# Mutating a minibinder against a carboxypeptidase regulatory-like domain

The target, a carboxypeptidase regulatory-like domain-containing protein from Burkholderiaceae: MNPSNGTVGGSSTDMSSAGNTNGGGMPQVQQQGGVEFVSGGVGLDESKALQAARSQWPLSLRFTDRNAEFLADVRVQIVDARGASVLNATSRGPYMLVRVRPGRYTVHVSHNGIDKTSAVTVGSNGSARASFVW

The starting binder, 88 residues long: DDSRAPFDGIIENFDEESETLMAEFRWRGRDIELVVDKSEGRIYLADLTEGKALEEVRASDEHFKRVVRLLKGEPLSLRELIEELRKA

In silico complex, binder last:
């Protein structure tokens, strides 16, 4: 398990930005197999920080229900064009930002037993975005 | 009236191979999101600043194609977009 990039503010039971340390409410950046990612958006400070950061990350995911309420605990699996696993993590809020190299990816997400899949293309510049609604 | 410039600041993901397509734009300082979910046969329009659903419609493949074409074409106001979403 790779909990956080050096700071403890990654507790799953912490519903506030208290204990988050990086730059005005950003959750701790995590790593899995050398892939950096960050997830959160519970609470106003964290949500604003993640919204502002979306354009600086090559891949950005958003999770809401059909009433436009923000969701957490979305299971996320990202595979590359060869089918190799890139990330397998559970979201900690409505946002998940992932630093991946340019390429084509398939994003599999699951919430409350309902699975969704989207292909995304991450370019050499800019930011790819995908949103999922339950 | 900001309603007449719905595409200002739009961010789009219209990858044809995606099961989910999305467009984001600003309206009166609010973040508006349209999500097309082909697997569920639904189109969602939401005000993400307020956390409020604006429209949810069921859609056929033809409806999806029309909505995508409209978003790639001429600018629409938010009112016009809602009217188009409500058509069968």
């Amino acid at each position: 398990m790779n909990p956080s990039n050096g700071t403890v503010g990654g507790s799953s039971t912490d519903m506030s930005s208290a204990g988050n340390t990086n730059g005005g409410g950003m959750p701790q950046v995590q790593q899995q197999g050398g892939v950096e990612f960050v997830s959160g958006g519970v609470g106003l400070d964290e949500s604003k920080a993640l919204q502002a950061a979306r354009s600086q990350w090559p891949l950005s995911l958003r999770f809401t229900d059909r009433n436009a309420e923000f969701l957490a605990d979305v299971r996320v699996q990202i595979v590359d064009a060869r089918g190799a696993s890139v990330l397998n993590a559970t979201s900690r809020g409505p946002y998940m930002l992932v630093r991946v190299r340019p390429g084509r990816y398939t994003v599999h997400v699951s919430h409350n037993g309902i699975d969704k899949t989207s292909a995304v293309t991450v370019g050499s510049n800019g930011s790819a975005r995908a949103s999922f609604v339950w | 009236d900001d309603s007449r410039a719905p595409f200002d600041g739009i961010i789009e993901n219209f990858d044809e191979e995606s099961e989910t397509l999305m467009a984001e734009f600003r309206w009166r300082g609010r973040d508006i999101e349209l999500v097309v979910d082909k697997s569920e046969g639904r189109i969602y329009l939401a005000d993400l600043t307020e956390g409020k659903a604006l429209e949810e419609v069921r859609a056929s493949d033809e409806h999806f194609k029309r909505v995508v074409r409209l978003l790639k074409g001429e600018p629409l106001s938010l009112r016009e977009l809602i009217e188009e979403l409500r058509k069968a």

The target site consists mostly of strands and loops and is rich in positive charge. The binder meets it with acidic side chains: Glu24 pairs with target Arg54, Arg62 and Arg129, Asp15 and Glu17 with target Arg104, and Asp37 and Glu40 with target Lys116. Binder Val35 and Tyr44 rest against target Val133.

Everything said here about structures and binding comes from computed predictions, not measurements. Each variant is made from the running best and compared with it. Residues belong to the binder unless marked as the target's.

## What does E74R do?

By the model, this variant is far less likely to bind. Loop residue Glu74 has no lasting contact with the target, yet with arginine the binder cannot be placed reliably. The contacts do not explain why.

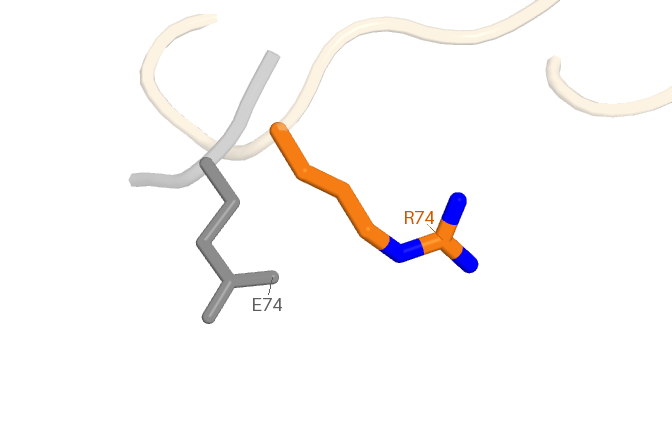
E74R is laid onto the earlier pose, with the old side chain gray, the new one orange and no target residue (blue in close-ups) near enough to draw. Only one of the repeated predictions is pictured each time, with dashes for its possible hydrogen bonds; only those that persist from model to model count as bonds in the text.

## How does E40R fare?

Predicted binding becomes much less likely. Glu40, in a loop, forms a salt bridge with target Lys116, whereas the variant has no dependable bound arrangement. Arginine probably replaces attraction with repulsion.

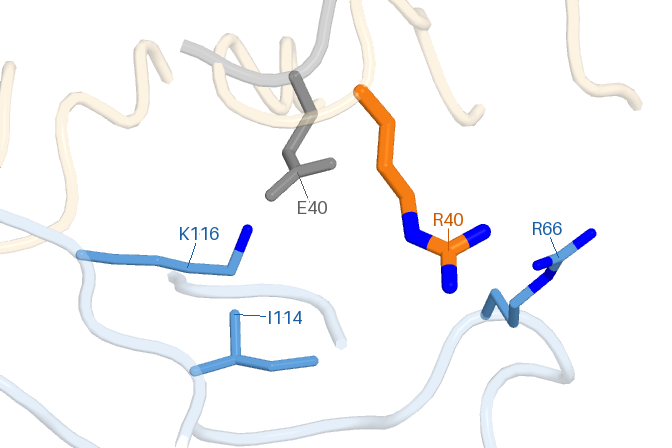
E40R is overlaid on the earlier pose beside target Arg66, Ile114 and Lys116.

## What comes of D37M/E40Y?

The model finds the pair far less likely to bind. Asp37 in strand 3 and Glu40 both pair with target Lys116, and with neutral replacements the binder's placement is uncertain. Lost charge pairing is a plausible cause, though neither mutation is tested alone.

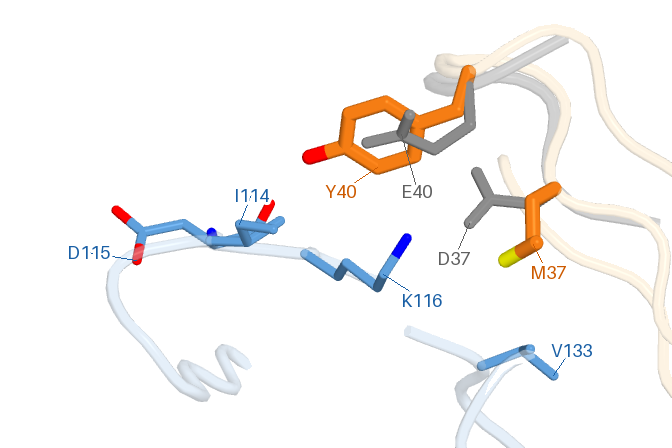
D37M/E40Y is laid onto the earlier pose near target Ile114, Asp115, Lys116 and Val133.

## What happens with E33S?

The modelled chance of binding drops sharply. From strand 3, Glu33 makes a salt bridge to target Arg62 and a hydrogen bond to target Ser131. Serine keeps neither, presumably because it is too short to reach.

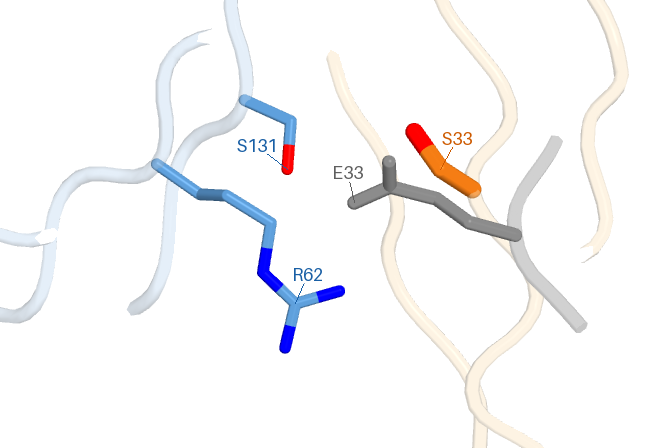
E33S appears with target Arg62 and Ser131.

## How does N13G/D15F compare?

It is much less likely to bind, by the model. Asn13 in strand 1 lies against target Arg129, and loop residue Asp15 pairs with target Arg104; the variant finds no convincing fit. Glycine may loosen the strand and phenylalanine removes a charge, so either could be responsible.

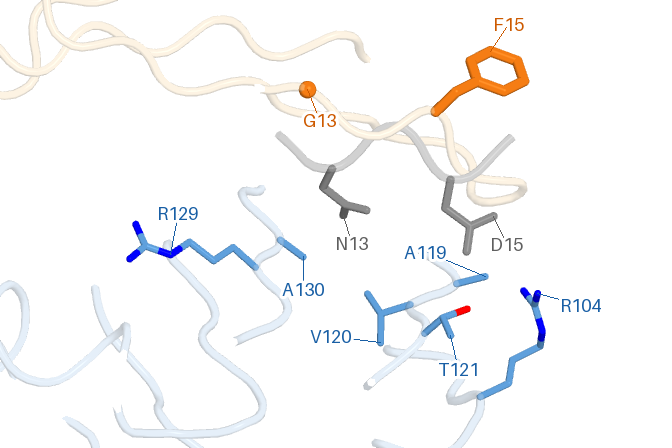
N13G/D15F is overlaid on the earlier pose near target residues including Arg104, Ala119 and Arg129.

## What does G9A/F14I do?

The model rates this variant far more likely to bind, and it becomes the running best. Neither loop position holds a contact with the target before or after. Elsewhere, Asp31 gains a salt bridge to target Arg62, and Leu48 settles against target Ala68. The effect seems indirect, perhaps through loop shape, and cannot be assigned to either mutation.

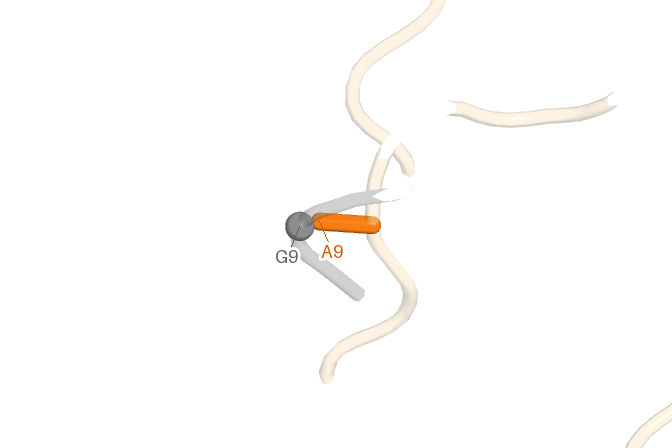
G9A is shown with no target residue near enough to draw.

## What follows from E56Y?

Binding is predicted to be less likely. Glu56 in strand 5 pairs with target Arg66, while tyrosine finds no steady partner. Met22 also loses contact with target Ala130, and Leu48 with target Ala68. These wider losses may matter more than the salt bridge.

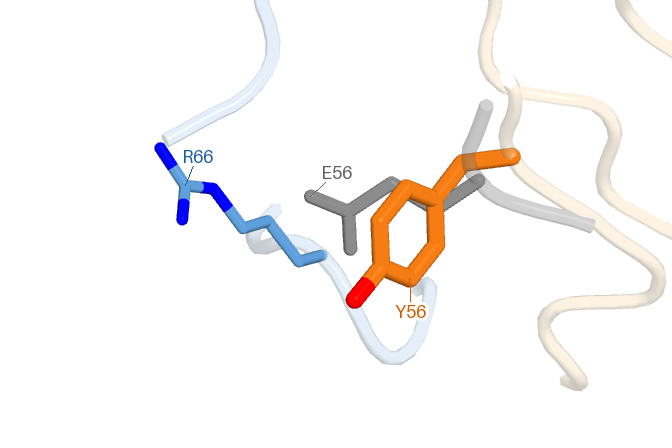
E56Y is shown beside target Arg66.

## How does E33Q fare?

This variant is more likely to bind, by the model, and is carried forward. Glutamine gives up the salt bridge but hydrogen-bonds to target Arg62, Thr64 and Ser131. Thr20 also gains contact with target Ser118, and Glu24 a hydrogen bond to target Ser131. Taken with E33S, this suggests that position 33 needs reach and hydrogen bonding more than charge.

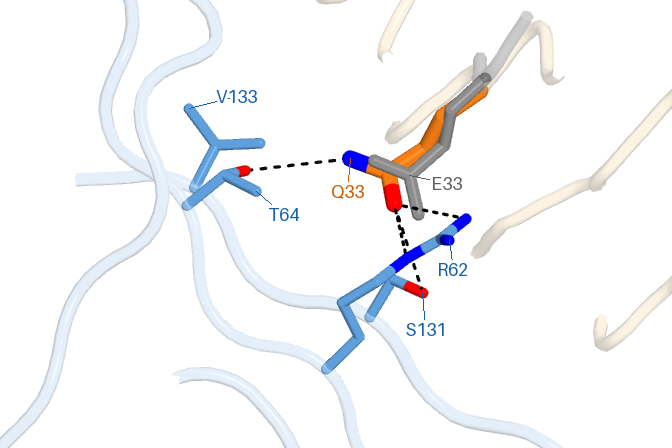
E33Q appears among target Arg62, Thr64, Ser131 and Val133.

## What happens with V36Y?

The predicted likelihood of binding rises, making this the running best. Neither valine nor tyrosine at this strand 3 position steadily touches the target, and Gln33 loses its hydrogen bond to target Ser131. The contacts leave the gain unexplained.

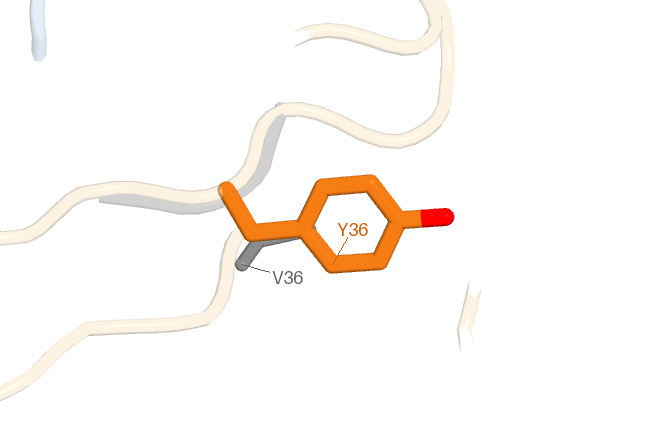
V36Y is shown with no target residue in drawing range.

## What comes of N13V/S18L?

The model makes binding far less likely. In the running best, Asn13 hydrogen-bonds to target Ser118 and the backbone of target Ala119; valine only grazes them. In the nearby loop, Leu18 still touches target Ala119 but lacks serine's hydrogen bond to its backbone. Thr20 also loses its hold on target Thr117 and Phe132. Together, the two nonpolar side chains appear to undo a hydrogen-bond network along this target strand.

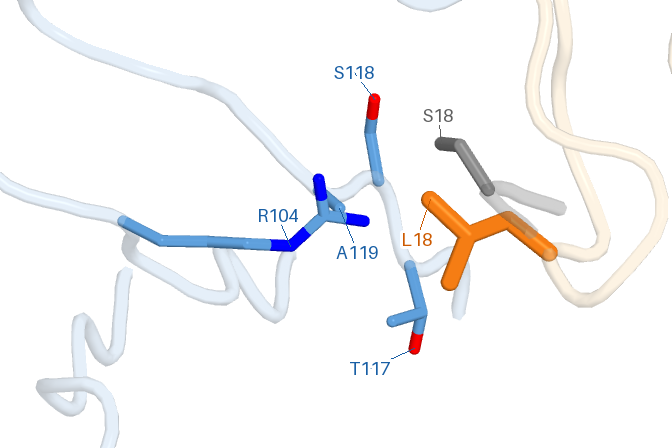
S18L is shown with target Arg104, Thr117, Ser118 and Ala119.

## What does T20P do?

It leaves the design less likely to bind in the model. Thr20 in strand 2 bonds backbone to backbone with target Thr117 and touches target Phe132. Proline keeps neither contact, and Ser18 loses its packing against target Ala119. With its rigid ring and no backbone NH, proline probably disrupts the strand pairing.

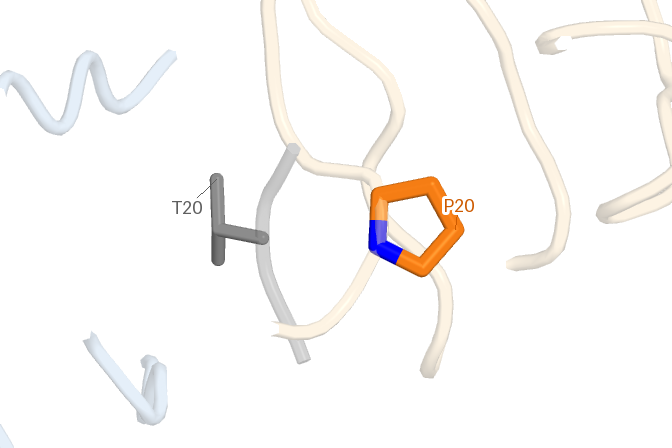
T20P is shown with the old binder laid onto the new pose and no target residue near enough to draw.

## How does I11D compare?

The modelled chance of binding is about the same, and the running best stays. Like isoleucine, aspartate in strand 1 lies against target Arg129, and it adds a salt bridge there. Ser18 gains a hydrogen bond to target Ser118. The cost of drawing charges out of water may offset the new attraction.

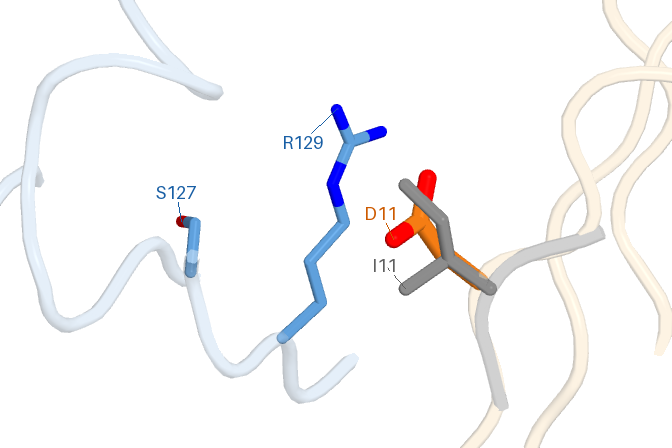
I11D appears beside target Ser127 and Arg129.

## What follows from E19Y/A53G?

By the model, the pair is less likely to bind. Loop residue Glu19 only brushes target Thr117, whereas tyrosine rests on it and gains a backbone hydrogen bond. Ala53 in strand 5 sits against target Asn67, which glycine scarcely reaches, and Leu48 loses target Phe70. Lost packing may outweigh the gains, which include a salt bridge from Glu17 to target Arg104, but the two mutations' effects cannot be separated.

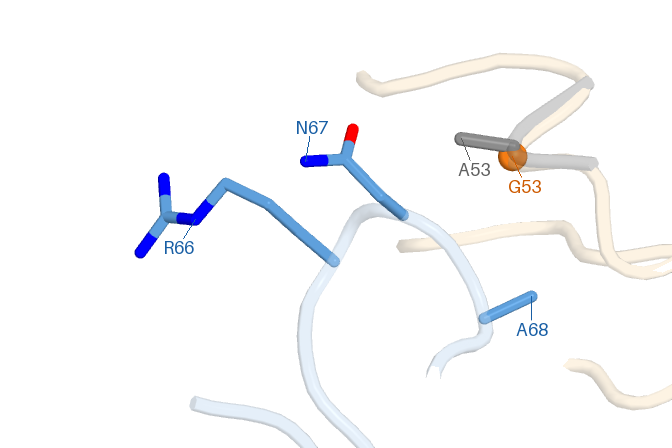
A53G is shown with target Arg66, Asn67 and Ala68.

## What happens with E56W?

Predicted binding is about as likely as before, and the mutation is not kept. Tryptophan loses the salt bridge to target Arg66 and makes no lasting contact, while Arg42 comes close to that same positive residue. The bridge therefore seems dispensable, at least in this background.

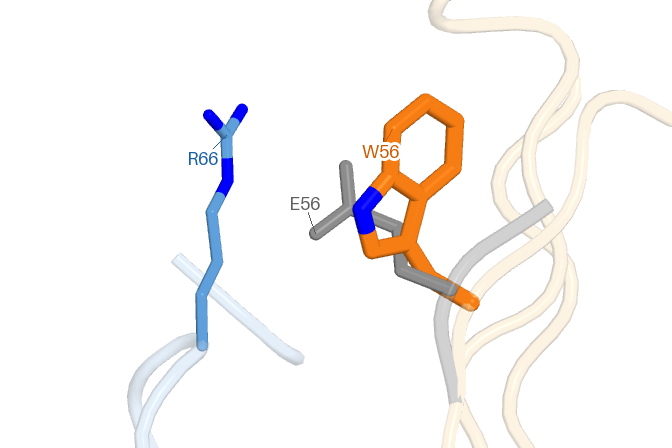
E56W appears next to target Arg66.

## How does I11S fare?

The model sees little change in the likelihood of binding, so Ile11 stays. Serine still touches target Arg129, and Ser18 gains a hydrogen bond to target Ser118. Position 11 apparently does not need a hydrophobic side chain.

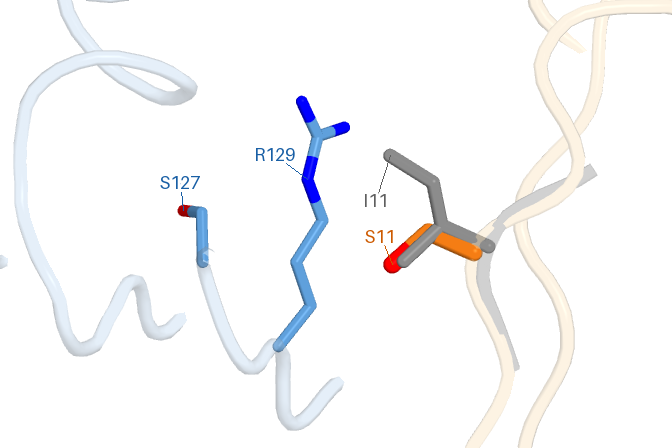
I11S is shown with target Ser127 and Arg129.

## What does N13Q do?

The variant is about equally likely to bind, by the model, and is not carried forward. Glutamine preserves the hydrogen bonds to target Ser118 and Ala119 and adds contact with target Val120, while Glu17 pairs with target Arg104. The shared amide group probably explains the tolerance.

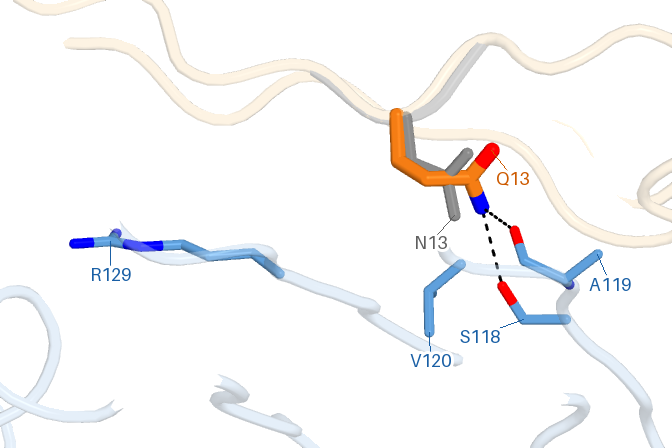
N13Q appears among target Ser118, Ala119, Val120 and Arg129.

## The design with G9A/F14I/E33Q/V36Y

The overall best is far more likely to bind than the start, by the model, and its interface is predicted with confidence.

Its sequence: DDSRAPFDAIIENIDEESETLMAEFRWRGRDIQLVYDKSEGRIYLADLTEGKALEEVRASDEHFKRVVRLLKGEPLSLRELIEELRKA

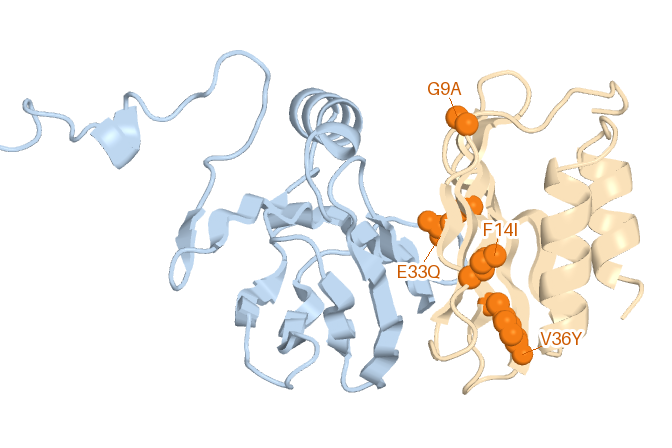
The final complex shows the target in pale blue, the binder in pale orange and the mutated side chains as orange spheres.

## What does this target want from a binder?

The predictions favor acidic side chains facing the target's basic ones: Asp15 at target Arg104, Glu24 and Asp31 around target Arg62, and Asp37 and Glu40 at target Lys116. Of these, only Glu40 is tested alone. Position 33 does best with a long, polar side chain, glutamine ahead of glutamate.

Along target Thr117 to Ala119, they favor hydrogen bonding, with an amide at 13, serine at 18 and a backbone able to pair at 20. Met22, Val35, Tyr44, Leu48 and Ala53 supply packing. The Ala9/Ile14 pair and Tyr36 help without steady target contact, while position 11 tolerates varied side chains and position 56 accepts tryptophan, though tyrosine fares worse.

The predictions argue against arginine at 40 or 74, serine at 33, proline at 20, and stripping polar groups in pairs from 13 and 15, 13 and 18, or 37 and 40.